Student: What chemical problem does this site pose for a binder?

Tutor: The target, an anti-anti-sigma factor from Actinophytocola, presents a strand and neighbouring helices where greasy side chains lie among arginines and exposed backbone. A binder has to cover the nonpolar patches while accommodating the polar groups beside them. The structures here are predictions, and each binding outcome comes from assessing those computed interfaces rather than from measurement.

Student: Here is the target: MTSTGPEKSSPVTILIDGASGISVTGILDATTLPELNRAVLEFFDRAAGSEIDVLTLDLSTVSACDGAASAAVRHAQSVCADRAMALRVVPSEAVRQVMAPRR

And here is the starting nanobody: QVQLVESGGGSVQAGGSLRLSCVASGDTFSIETMGWFRQAPGKEREGVAALIVFFGTTYYADSVKGRFTVSLDNAKNTVYLQMNSLKPEDTALYYCAAGLYITPRLLVASEYQYWGQGTQVTVSA

A model of the two together, with the target as the first chain:
């Protein structure tokens, strides 16, 4: 996708901080999930050679979500596990509502 | 900032059952993982069972798989360990632990930041 024209607006904003993690603002649903999953992989590409041992997935400014929030955390956990990394998740109120006890 | 209190330990004959409880208080919202560990005299503390709070996903040591079940009542901030078909080899001091991170190895004690005082389980032949 060229960067010379108007950038298509997304209902989600994802920021990668190579020192600490990924911040997500806006809507996290099935339509925005692939963008977040790619950002997780990009974080580790940018962190190659760094001594980072925890990915912080900051979802505190996610304003609306559905089951995609759970899928995103599961994907991040899988990627972290492959790299012997820990994961921390900071939920928003919307994300907390999809967190549920499981048996 | 997190306090953990275990209960439910006791003595039981082989083949019996016990249910351990662990009540968490304080900054419980920061907890990402809960685990059960045990230590027999002269042995290192070993992981028994764990769960990830966000998903409710559970993990077990091979020695207890199929016999023990870990579960969470999130509304009560209480994690349980249901122990069935107990064997004398299960005799140990059982600890509840809480972790602030989802780590690759959930049955490793060094990955946990908060610990309870332990509750004794004794299984007689």

Numbering runs sequentially along each chain, without an antibody scheme. I begin with the binder's F54→L, in CDR2, where phenylalanine rests against the target's V73, V89, V95 and M99. What happens?

Tutor: Predicted affinity stays about level, so the starting design remains the running best. Leucine keeps target V89 and M99 but loses the other two. This patch apparently accepts a nonpolar side chain without a ring.

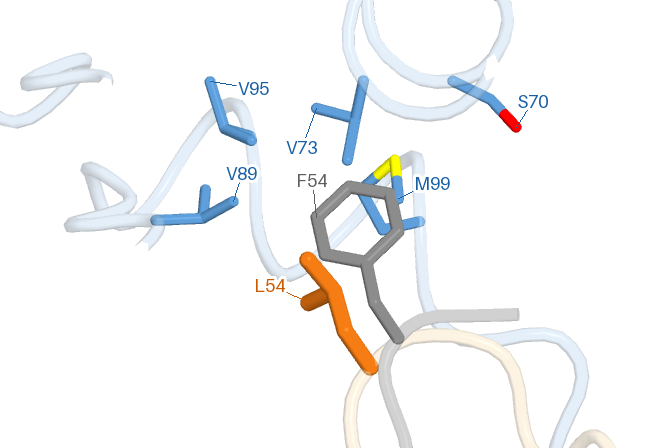
F54→L beside target V73, V89, V95 and M99, with the old side chain gray, the new one orange and target residues blue. Only one of the repeated predictions is pictured each time, with dashes for its possible hydrogen bonds; the description keeps to bonds found in a majority of the models.

Student: What about P104→M in CDR3? The proline lies against the target's A84 and M85.

Tutor: That mutant is predicted to bind worse and is set aside. It has no reliable modelled pose, so its contacts cannot explain why. Proline restricts the backbone, and a flexible methionine may hold the loop less well.

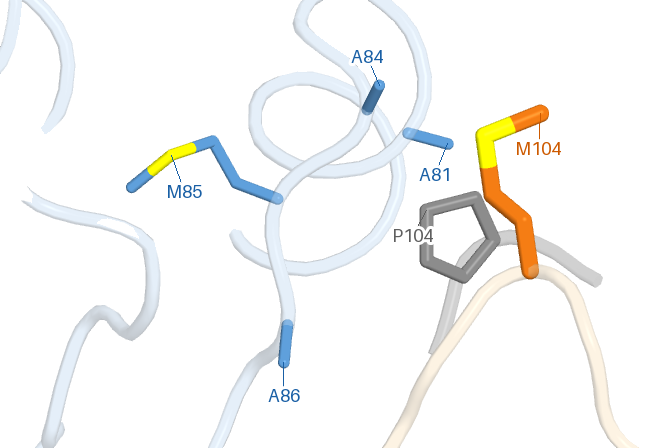
P104→M near target A84 and M85.

Student: In CDR1, E32 hydrogen-bonds to the backbone of target V89. How does E32→N fare?

Tutor: Predicted affinity rises sharply, making this the running best. Asparagine keeps the hydrogen bond and also nestles against V89. Binder F29 gains contact with target E93, while L100 loses its backbone hydrogen bond to target R88 and P104 leaves target A84 and M85. A shorter, neutral side chain probably sits closer to the strand without the cost of burying a charge.

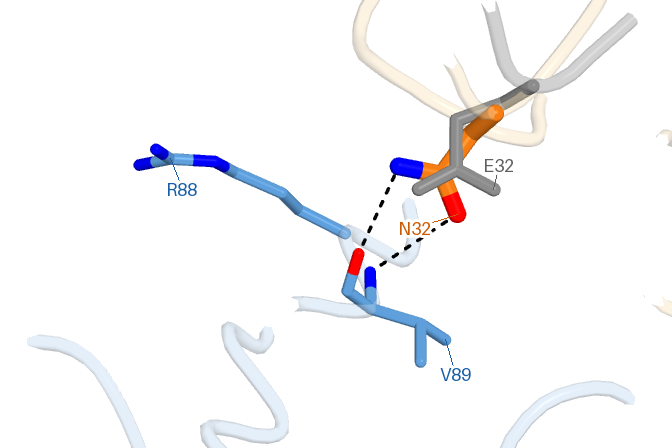
E32→N beside target R88 and V89.

Student: With N32 both bonding to and touching target V89, what does N32→L do?

Tutor: It is predicted to weaken binding greatly, so N32 stays. Leucine lies against target R88 instead, and the pose shifts: binder P104 regains its contacts, but F29 loses target E93 and F54 loses target S70 and V95. Leucine resembles asparagine in size, but its side chain cannot hydrogen-bond, which likely removes an anchor.

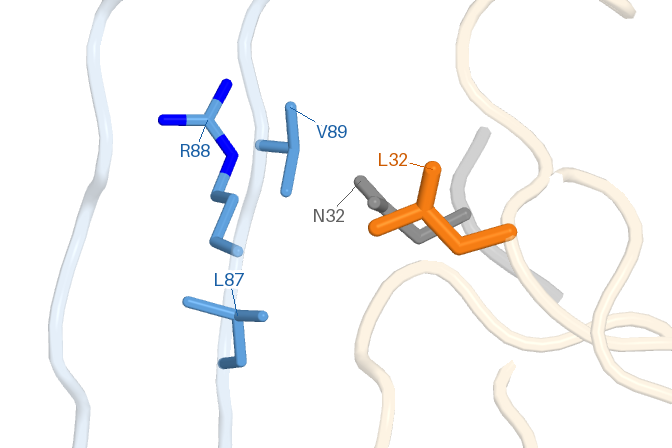
N32→L beside target L87, R88 and V89.

Student: In the running best, CDR2's F55 leans on the target's V73 and R74. And F55→L?

Tutor: The edit is predicted to improve binding and joins N32 in the running best. Leucine keeps both contacts and adds target S70, which binder F54 gives up, while P104 returns to target A84. A branched aliphatic group may fit this helix surface more comfortably than a flat ring.

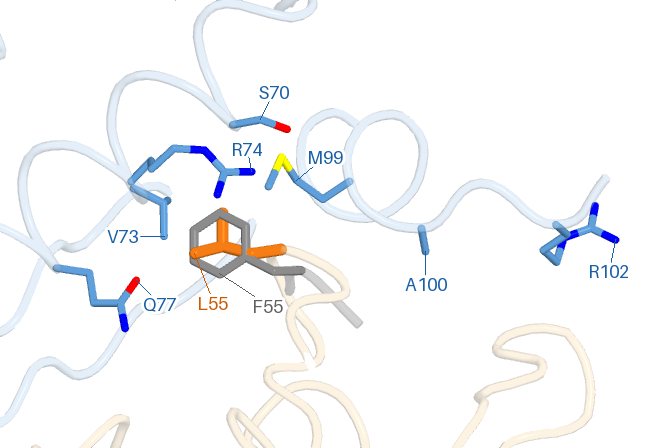
F55→L beside target S70, V73 and R74.

Student: CDR1's M34 makes no consistent contact with the target. Does M34→L matter?

Tutor: Predicted affinity hardly moves, and methionine is retained. Leucine makes no consistent contact either, although binder L55 picks up target Q77. A conservative edit away from the interface seems to be tolerated.

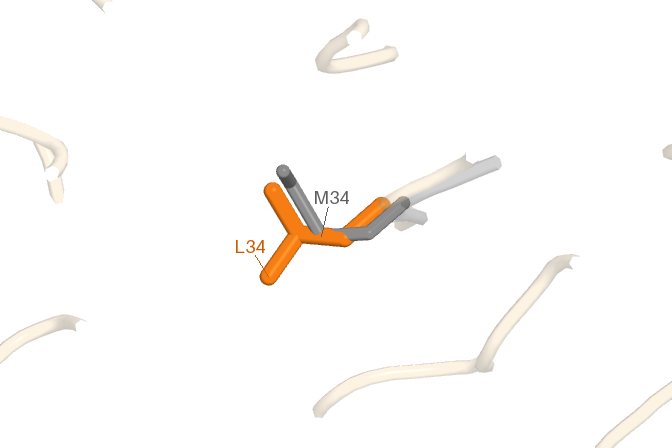
M34→L, with no target residue close enough to be drawn.

Student: CDR3's I102 touches the target's Q77 and L87, and its backbone hydrogen-bonds to that of L87. What comes of I102→L?

Tutor: A steep fall in predicted affinity, so isoleucine stays. Leucine preserves the backbone bond and the L87 contact but loses Q77. Binder Y101 gains target A86, and P104 loses target A84. These isomers differ in where they branch: isoleucine does so next to the backbone, which favors an extended conformation and may suit pairing with the target's strand.

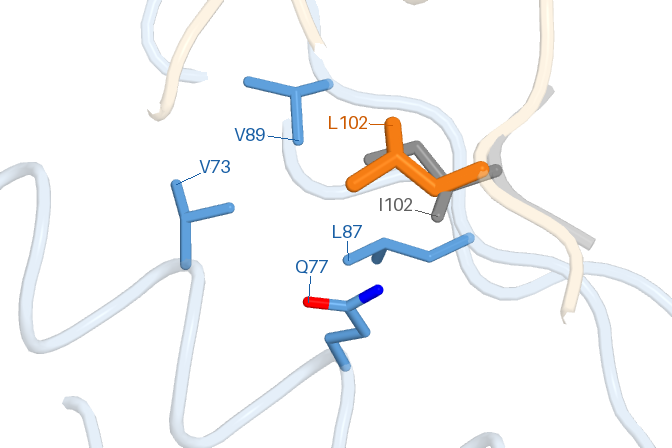
I102→L beside target Q77 and L87.

Student: Back at N32, with its hydrogen bond and snug contact to target V89, how does N32→D compare?

Tutor: Binding is predicted to weaken, and the running best keeps asparagine. Aspartate still hydrogen-bonds to the V89 backbone but loses the close packing, while binder L100 recovers its bond to target R88. The original glutamate showed the same pattern. Since aspartate has nearly asparagine's shape, charge or the loss of the amide's hydrogen-bond donor is the likely cause.

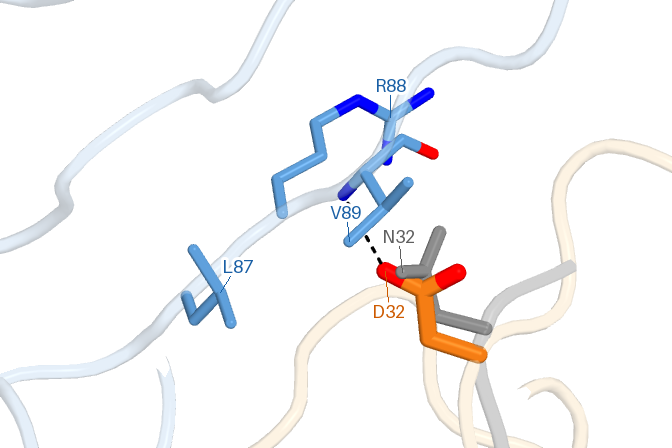
N32→D beside target R88 and V89.

Student: The binder's L55 covers target S70, V73 and R74. Suppose we make L55→S?

Tutor: Predicted affinity falls, so L55 is kept. Serine only grazes target R74 and Q77, and a new contact between binder N32 and target R88 does not make up for it. Taken with phenylalanine, this suggests that the position needs nonpolar bulk, with leucine the closest fit of the three.

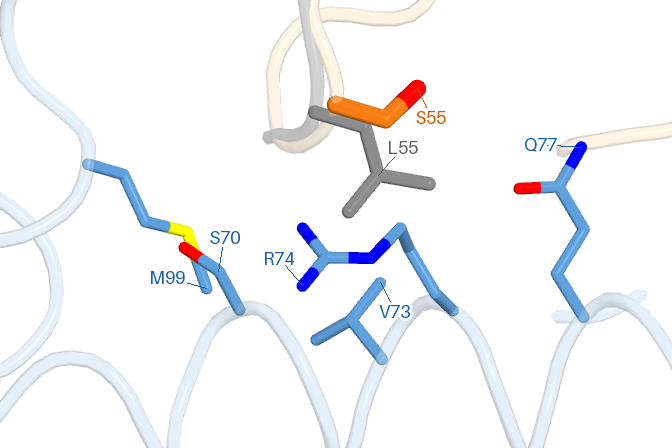
L55→S near target S70, V73, R74 and Q77.

Student: Y101, in CDR3, lies against the target's V54 and R88. What is the effect of Y101→F?

Tutor: The mutant is predicted to bind about as well, and the running best keeps tyrosine. Phenylalanine makes the same contacts, while target Q77 trades binder I102 for L55. The ring seems to do the work, with little help from the hydroxyl.

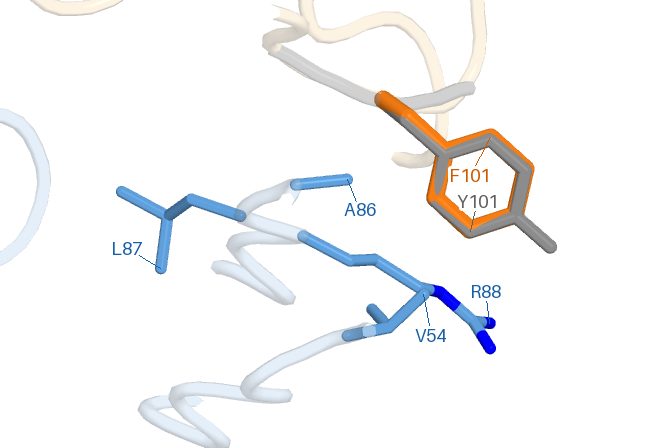
Y101→F beside target V54 and R88.

Student: How about I102→P, given isoleucine's packing on target Q77 and L87 and its backbone bond to L87?

Tutor: That is predicted to impair binding severely, and it is not carried forward. No trustworthy pose emerges, so any reason is conjecture. Proline lacks a backbone NH and constrains the chain, and either feature could disrupt pairing with the strand.

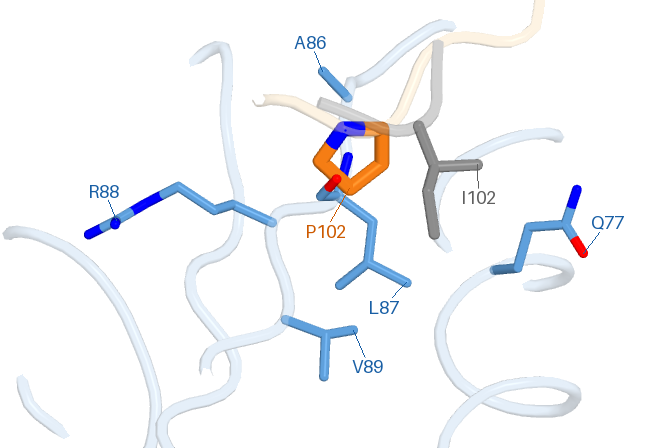
I102→P laid onto the earlier design's pose, beside target Q77, L87 and V89.

Student: And I102→N, replacing the same isoleucine against target Q77 and L87?

Tutor: Predicted affinity falls far below that of the running best, which stands. The backbone bond to L87 survives, but both side-chain contacts vanish. Elsewhere, binder L72 meets target P101. The backbone bond alone looks insufficient, and a polar amide is probably a poor neighbour for the target's leucine.

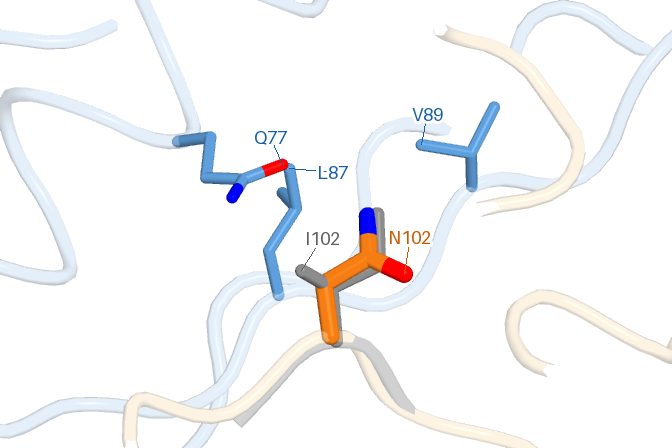
I102→N beside target Q77 and L87.

Student: What does I102→W do to that spot between target Q77 and L87?

Tutor: This mutant is predicted to bind much worse, leaving isoleucine in place. Tryptophan holds the backbone bond and reaches Q77 but no longer packs against L87, and binder P104 loses target A84. As with leucine, being hydrophobic is not enough; the broad ring presumably has the wrong shape.

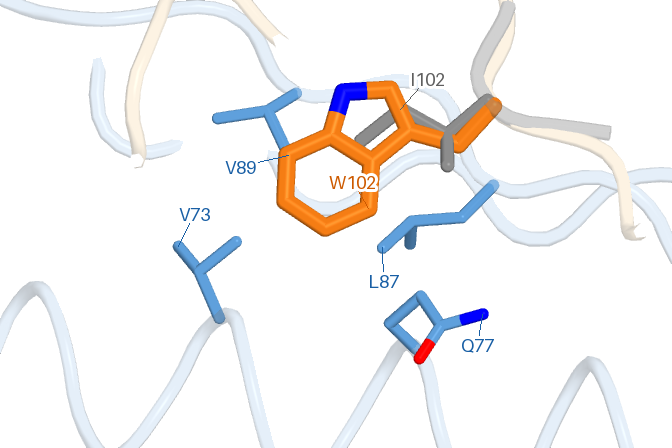
I102→W beside target V73, Q77, L87 and V89.

Student: Take N32→Y, where asparagine hydrogen-bonds to target V89 and sits against it. What is predicted?

Tutor: Binding is predicted to weaken drastically, so N32 remains. The complex cannot be modelled with confidence, leaving no contacts to interpret. Tyrosine can hydrogen-bond, but its hydroxyl sits beyond a large ring, plausibly too far out for a place that suits a short amide.

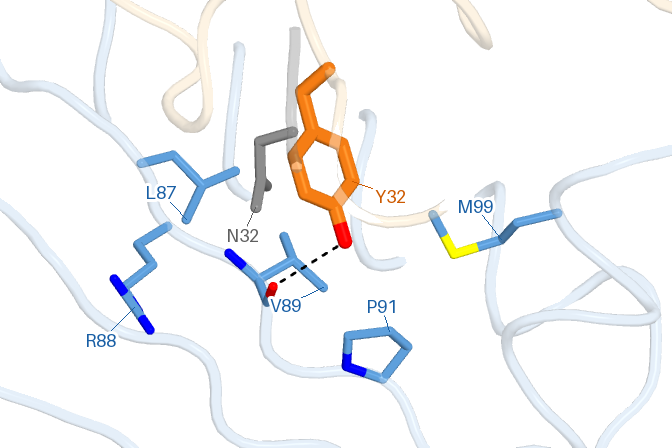
N32→Y near target R88, V89 and P91.

Student: How does I102→S fare, again starting from isoleucine's contacts with target Q77 and L87?

Tutor: Predicted affinity falls a long way, and the edit is dropped. Serine keeps the backbone bond and forms a hydrogen bond to Q77, which binder L55 now touches too, but the packing on L87 disappears. A new polar contact apparently cannot replace isoleucine's particular nonpolar shape.

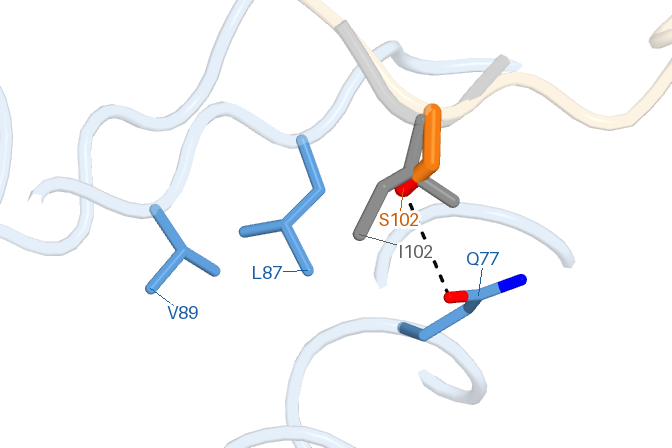
I102→S beside target Q77 and L87.

Student: Now take F54→Y, L55→F and Y101→D together. Beforehand, F54 touches target V89, P91 and M99; L55 touches target S70, V73 and R74; and Y101 touches target V54 and R88.

Tutor: The combination is predicted to impair binding heavily, and none of it is kept. Binder Y54 loses P91, F55 loses S70, and D101 trades the ring's packing for a salt bridge with R88. Phenylalanine at 55 was already less favorable than leucine and may contribute, but the blame cannot be divided among simultaneous edits. The salt bridge does not rescue the set.

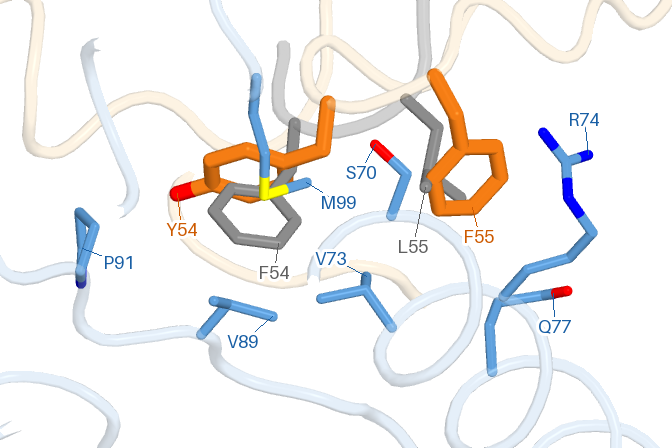
F54→Y and L55→F near target S70, V73, R74, V89, P91 and M99.

Student: What about T28→I, F29→D and F54→L together? In CDR1, T28 just brushes target R96 and F29 rests on target E93 and R96, while F54 covers target V89, P91 and M99.

Tutor: This mutant is predicted to bind better and becomes the running best. Binder I28 lies against target R102, D29 stays against R96 and forms salt bridges with both arginines, and L54 keeps phenylalanine's contacts. Binder I52 takes over target Q77 from I102, and the framework's N77 hydrogen-bonds to target R102. F54→L alone made little difference in the starting design, so charge pairing through CDR1 is a plausible explanation, though neither CDR1 edit is isolated.

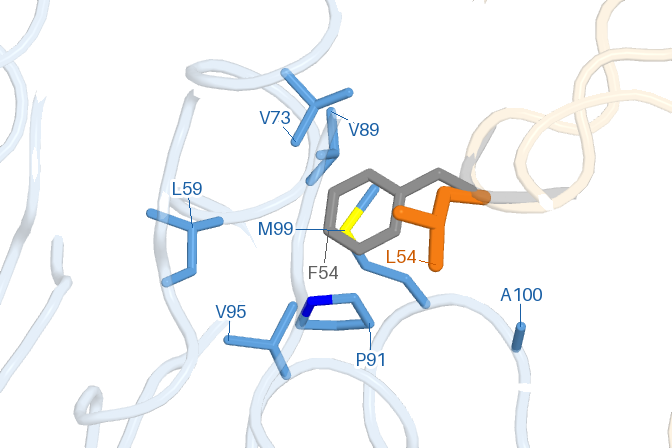
F54→L beside target V89, P91 and M99.

Student: Which design comes out best overall?

Tutor: That one, carrying T28→I, F29→D, E32→N, F54→L and F55→L. Its interface is modelled confidently, and it is predicted to bind far better than the start.

Its sequence is: QVQLVESGGGSVQAGGSLRLSCVASGDIDSINTMGWFRQAPGKEREGVAALIVLLGTTYYADSVKGRFTVSLDNAKNTVYLQMNSLKPEDTALYYCAAGLYITPRLLVASEYQYWGQGTQVTVSA

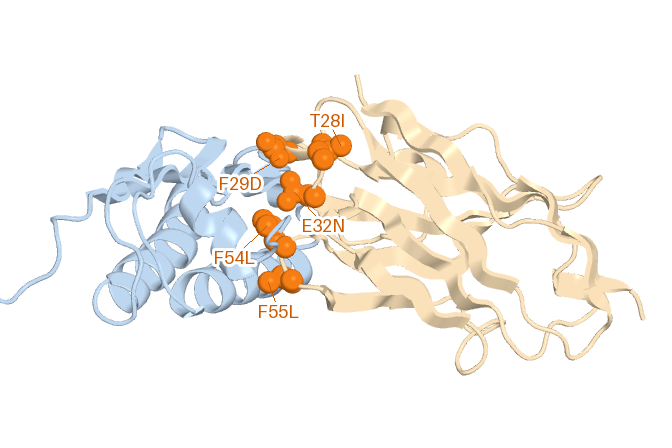
The final complex, with the target pale blue, the binder pale orange and side chains that differ from the start as orange spheres.

Student: So what does this target want from a binder?

Tutor: The predictions favor two anchors on the target's strand. One is a short, neutral amide at binder position 32, hydrogen-bonding to the backbone of target V89. The other is isoleucine at binder position 102, packing against target L87 while their backbones pair.

Around these, they favor leucine at 55 against target V73 and R74, leucine or phenylalanine at 54 over target V89 and M99, an aromatic ring at 101 against target V54 and R88, and proline at 104. Isoleucine at 28 and aspartate at 29, facing target R96 and R102, are supported only as part of a combination.

They disfavor acidic, greasy or bulky side chains at 32, serine at 55, methionine at 104, and every replacement tried at 102, even leucine.